Q: The target is a DUF4440 domain-containing protein from Hyphomicrobiales.

Target sequence: MKGRALATLLMGSWALTGSPAIADTTAEKAIRDALTRWTADFNARDASRICDLFAPDLRYDFRGQPERDFNAMCSGLKQALADRSKTLSYAFDIKEIIVSGDMAIVRLVWTSKLSRSDSGQVIETKEPGLDVFRRQPDGMWRISRYMAYEAP

Starting minibinder: NREEKIEKIREDAREVYDLMERYFGDEDDIIYQAMISNLYVLIDMLDDPDNADELEKLVKKLGILADIVSDDEDFLEEVDELVDEMEELIDELE

A: All structures and changes in binding described here are predicted, and none is measured.

Q: What does I68V, in the binder's third helix, do?

A: The mutant underperforms the starting design, our reference, in silico. Ile68 lies against Leu114, Ser115 and Arg116 on a target strand. Valine, one carbon shorter, keeps Leu114 and Arg116 but loses Ser115, so it probably fills the site less completely.

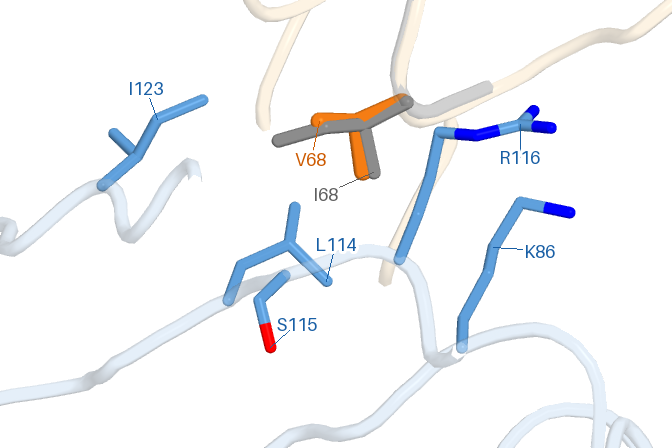
I68V beside target Lys86, Leu114, Ser115, Arg116 and Ile123, with the old side chain gray, the new one orange and target residues blue. Each close-up shows one of several predicted models, with close polar atoms joined by dashes; a bond that most other predictions lack is treated as absent in the text.

Q: And I36D, in the second helix?

A: Predicted binding is much weaker. Ile36 grazes Gly64 and Gln65 in a target loop, while aspartate only brushes Gln65. So small a change in contacts hardly explains the drop, though a charge with no partner and aspartate's poor fit in helices could both contribute.

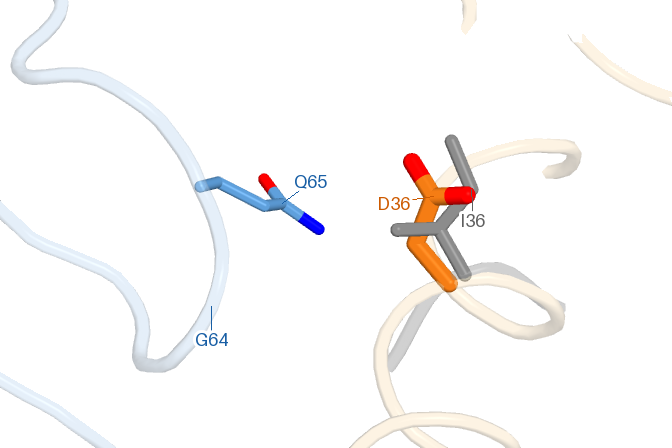
I36D with target Gly64 and Gln65.

Q: How does S70D, in the loop after the third helix, fare?

A: It underperforms in silico. Ser70 lightly touches target Arg116, but aspartate makes no lasting contact with the target, despite its opposite charge to that arginine. Elsewhere, binder Glu27 gains a backbone hydrogen bond to target Arg68, while binder Ile30 loses target Phe42.

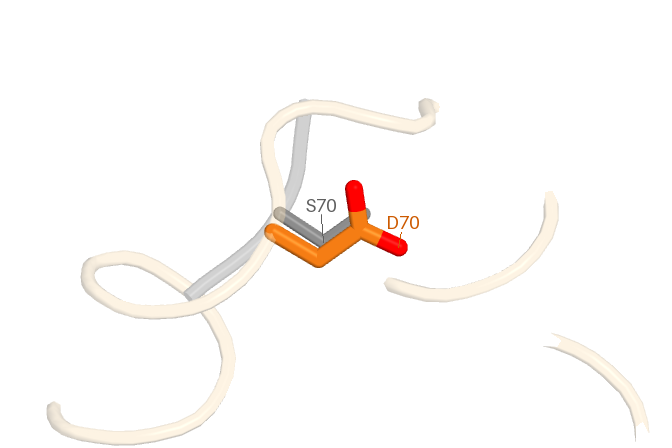
The S70D substitution, with no target residue near enough to draw.

Q: What about I31V, early in the second helix?

A: Predicted binding is essentially unchanged. Ile31 rests against target Ala80, Lys86 and Leu114, and valine keeps the latter two. Its binder neighbor Ile30 trades target Phe42 and Ala80 for Leu77. This patch seems able to accommodate a smaller nonpolar side chain, but with no gain the reference keeps isoleucine.

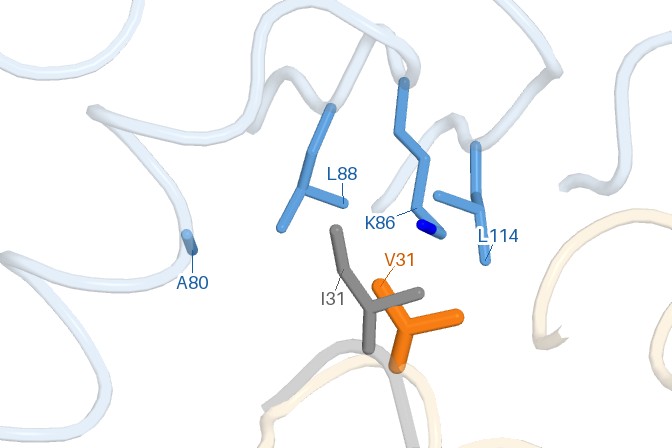
I31V among target Ala80, Lys86, Leu88 and Leu114.

Q: What happens with I68T?

A: This mutant underperforms by a wide margin in silico. Threonine retains target Leu114 and Arg116, loses Ser115 and picks up Lys86. It is about the size of valine, with a hydroxyl in place of a methyl, so the larger loss suggests that polarity is costly against the leucine and the arginine's hydrocarbon stem.

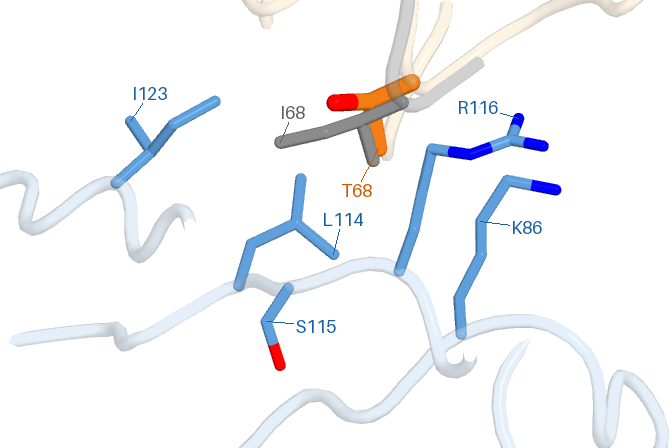
I68T with target Lys86, Leu114, Ser115, Arg116 and Ile123.

Q: And S70E?

A: Predicted binding is weaker. Glutamate only skims target Arg116, as serine does, and forms no salt bridge. Binder Glu27 and Gln33 gain contacts with target Arg68, to no net benefit. The contacts leave the loss unexplained, but neither acid improves on serine, perhaps because binder Asp71 already pairs with Arg116.

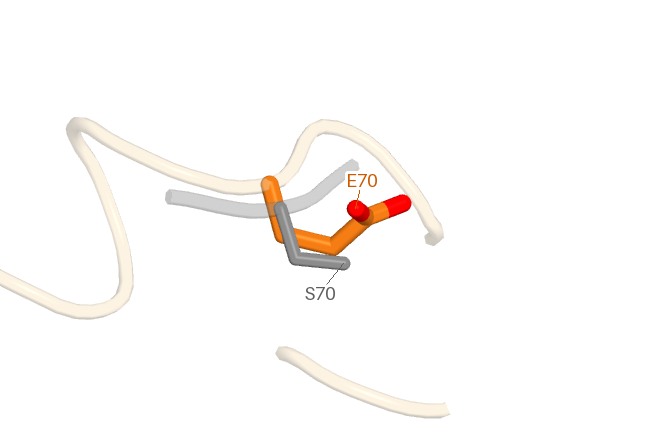
The S70E substitution, with no target residue within drawing range.

Q: What comes of I68Q?

A: The result is far weaker predicted binding. Glutamine still meets target Leu114 and Arg116 and adds a backbone hydrogen bond with Lys86, but loses Ser115. Binder Ile30 also parts from target Phe42. The hydrogen bond apparently cannot make up for isoleucine's branched, nonpolar surface.

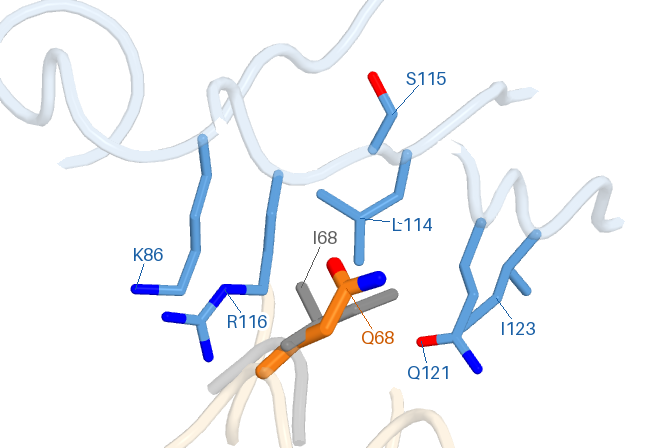
I68Q near target Lys86, Leu114, Ser115, Arg116, Gln121 and Ile123.

Q: How does I36H compare with the reference?

A: It underperforms in silico. Histidine leans more firmly on target Gln65 than isoleucine does, but loses the light touch on Gly64 and makes no hydrogen bond. Extra bulk against this loop does not seem to be enough.

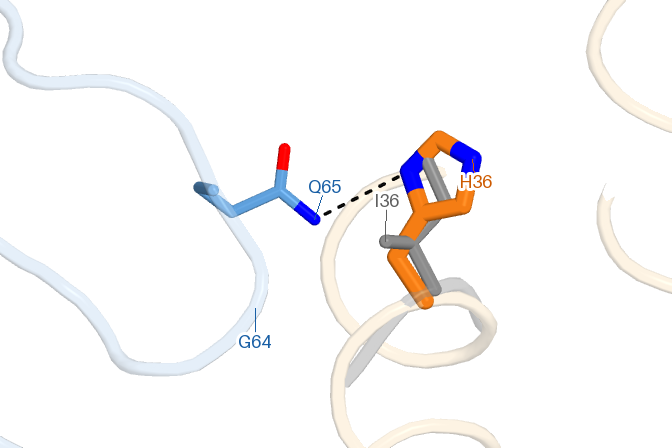
I36H beside target Gly64 and Gln65.

Q: What does Y40P, within the second helix, do?

A: It weakens predicted binding sharply. Tyr40 covers target Gly64, whereas proline just grazes Gln65. Binder Gln33 loses its hold on target Gln65, and binder Ser37 its hydrogen bond to target Glu150, despite new contacts around the helix's start. Proline removes the aromatic ring and cannot donate a helical hydrogen bond, so lost packing and a distorted helix are both plausible causes.

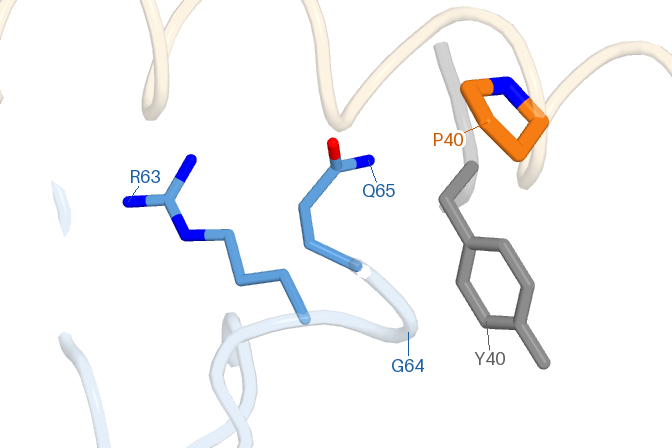
Y40P with target Arg63, Gly64 and Gln65.

Q: What about I68K?

A: The mutant heavily underperforms in silico. Its placement on the target is too uncertain for contacts to be assigned. Lysine would bring a positive charge to where isoleucine meets target Leu114, Ser115 and Arg116, and repulsion from Arg116 or nearby Lys86 may add to the loss of nonpolar fit.

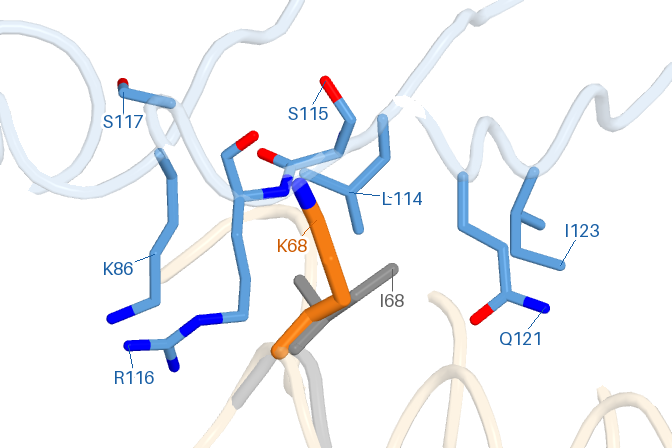
I68K overlaid on the reference's pose, with target Lys86, Leu114, Ser115, Arg116, Ser117, Gln121 and Ile123.

Q: And I36T?

A: It outperforms the reference in silico and takes its place. Where isoleucine only brushes target Gly64 and Gln65, threonine hydrogen bonds to Gln65. The gain comes even though binder Ser37 loses its packing against target Glu150, and binder Asn38 its backbone hydrogen bond to that residue. A small, neutral polar group may suit this loop better than charged aspartate or bulky histidine.

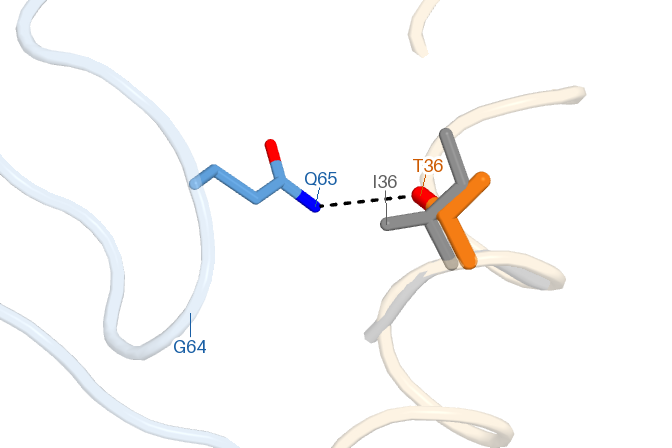
I36T next to target Gly64 and Gln65.

Q: With Thr36 carried forward, how does M45D, late in the second helix, fare?

A: Predicted binding becomes much weaker. Met45 lies against Pro152, the target's last residue. Aspartate gives this up for a salt bridge with target Arg63, and binder Val41 loses target Glu150 and Pro152 as well. The nonpolar cover over the proline is probably worth more than another charge pair with Arg63, which binder Asp44 already engages in the starting design.

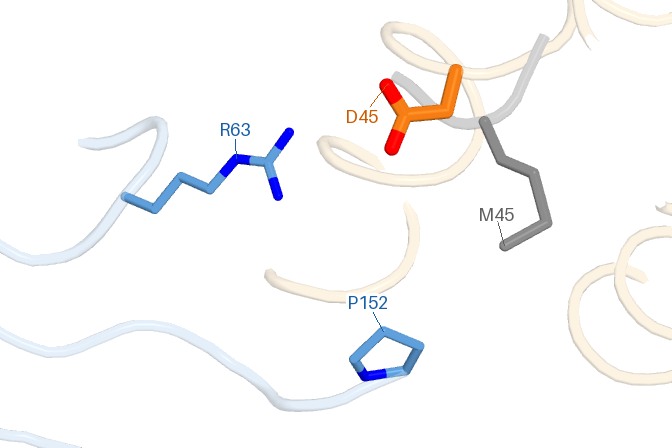
M45D with target Arg63 and Pro152.

Q: What does I68V do in the Thr36 background?

A: Here it underperforms greatly in silico. In this reference, Ile68 reaches target Ile123 as well as Leu114, Ser115 and Arg116, and valine loses Ile123. The missing contact differs between backgrounds, but both results suggest that the site needs isoleucine's full length.

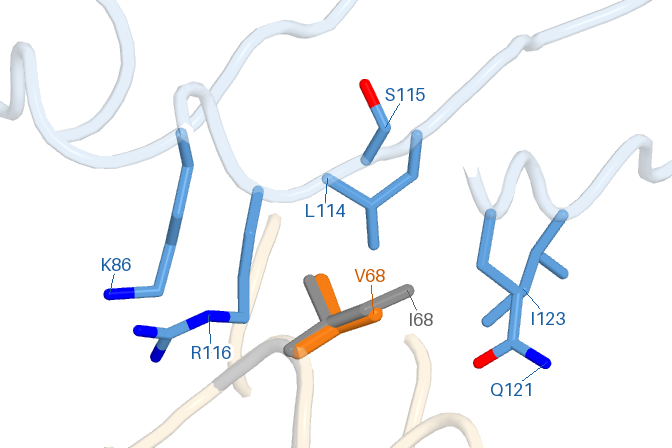
I68V in the Thr36 background, with target Lys86, Leu114, Ser115, Arg116, Gln121 and Ile123.

Q: What is the effect of I30F, at the start of the second helix?

A: The mutant shows weaker predicted binding. Ile30 sits among target Phe42, Gly76, Ala80 and Leu88. Phenylalanine keeps Gly76 and Leu88 and reaches Met73, Leu77 and Tyr90, but loses Phe42 and Ala80. Both side chains are hydrophobic, so the flat ring's shape is the likelier problem.

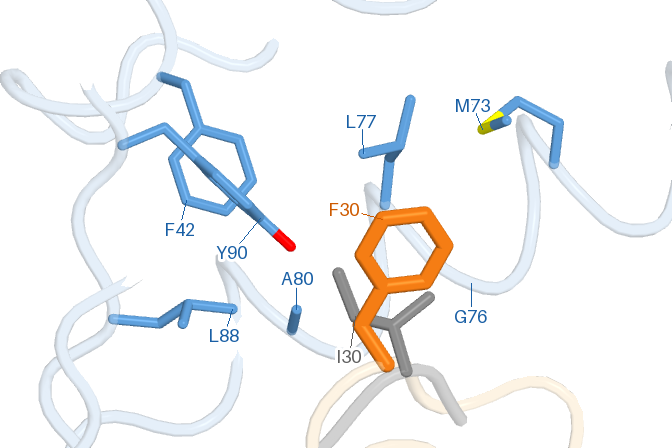
I30F among target Phe42, Met73, Gly76, Leu77, Ala80, Leu88 and Tyr90.

Q: How about A34K, one turn along that helix?

A: Predicted binding is stronger, and this mutant becomes the reference. Ala34 scarcely reaches target Leu114 and Glu150. Lysine lies along Leu114, hydrogen bonds to Tyr90 and forms a salt bridge with Glu127, all on target strands. Its hydrocarbon stem and charged tip each find a suitable partner, which likely explains the gain.

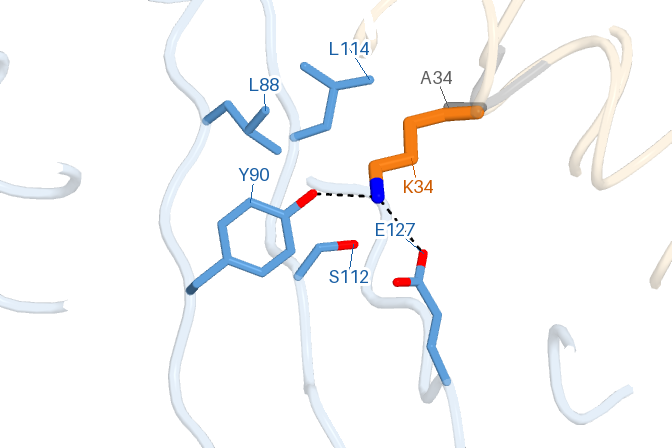
A34K with target Leu88, Tyr90, Ser112, Leu114 and Glu127.

Q: With Lys34 and Thr36 in place, what does V41E, also in the second helix, do?

A: It underperforms in silico. Val41 nestles against target Glu150 and Pro152, while glutamate leaves both to form a salt bridge with Arg63. Binder Ser37 also switches its hydrogen bond from target Glu150 to Gln65. As with M45D, pairing with Arg63 seems a poor exchange for contact with the target's tail.

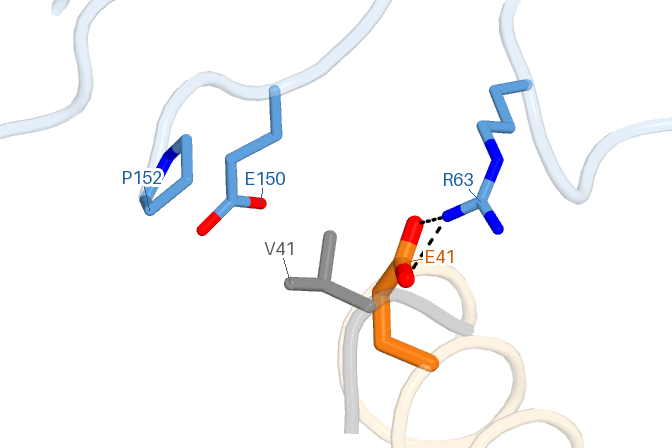
V41E beside target Arg63, Glu150 and Pro152.

Q: And D67E, in the third helix?

A: The mutant is on a par with the reference in silico, so Asp67 stays. Both residues make a backbone hydrogen bond with target Arg116, an interaction that appears indifferent to the extra side-chain length.

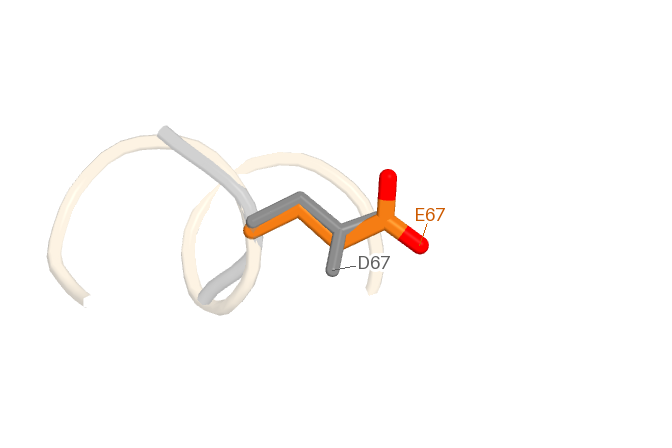
The D67E substitution, with no target residue close enough to show.

Q: What happens with V41Y?

A: Predicted binding is far weaker. Tyrosine lies against target Arg63 and abandons valine's contacts with Glu150 and Pro152, while binder Ser37 gains contact with target Phe62. Both longer side chains tried here end up at Arg63, suggesting that the space beside Pro152 suits a compact nonpolar one.

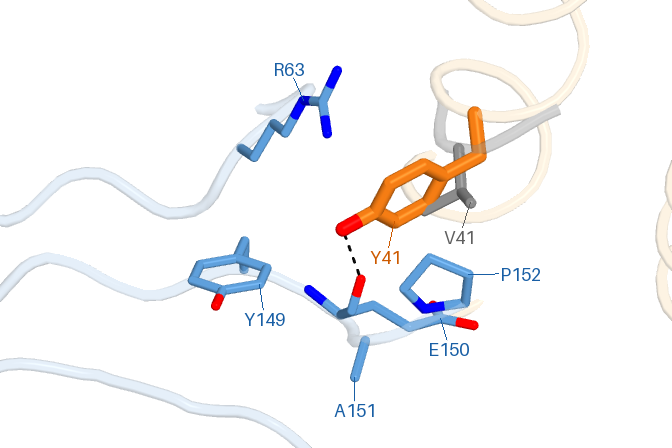
V41Y with target Arg63, Tyr149, Glu150, Ala151 and Pro152.

Q: Which design is best overall?

A: The one carrying I36T and A34K, whose predicted binding is much stronger than the starting design's and whose interface is modelled with confidence.

Final sequence: NREEKIEKIREDAREVYDLMERYFGDEDDIIYQKMTSNLYVLIDMLDDPDNADELEKLVKKLGILADIVSDDEDFLEEVDELVDEMEELIDELE

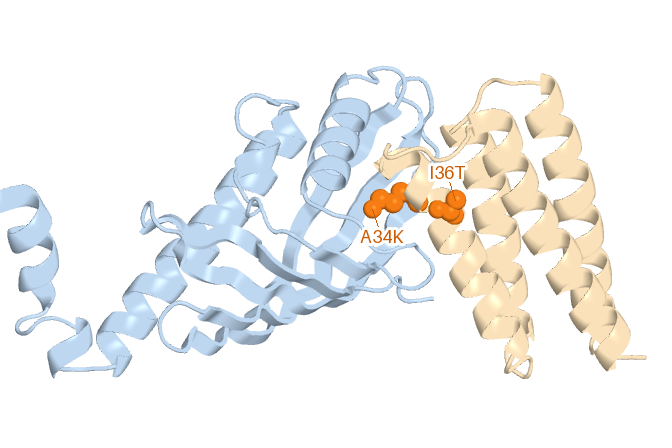
The whole final complex, with the target pale blue, the binder pale orange and the side chains that differ from the start as orange spheres.

Q: What does this target want from a binder?

A: The predictions favor well-fitted nonpolar side chains on the binder's second and third helices. Ile68, against target Leu114, Ser115 and Arg116, tolerates none of the shorter, polar or charged replacements tried. Ile30 suits the pocket by target Phe42 and Leu88 better than phenylalanine, while position 31 accepts isoleucine or valine. Binder Val41 and Met45 cover target Pro152, and binder Tyr40 covers target Arg63 and Gly64.

Among polar residues, they favor lysine at binder position 34, reaching target Tyr90 and Glu127, and threonine at 36. Threonine's hydrogen bond to target Gln65 is not among the final model's contacts, so the reason for its benefit remains tentative. Position 67 takes either acid. Binder Asp44, Lys61 and Asp71 form salt bridges with target Arg63, Glu150 and Arg116 respectively, and binder Ile64 and Leu65 meet target Ile123, though none of these positions is varied.

The predictions argue against proline at binder position 40, aromatic rings at 30, 36 or 41, and acids at 36, 41, 45 or 70, especially where a new salt bridge comes at the cost of nonpolar packing.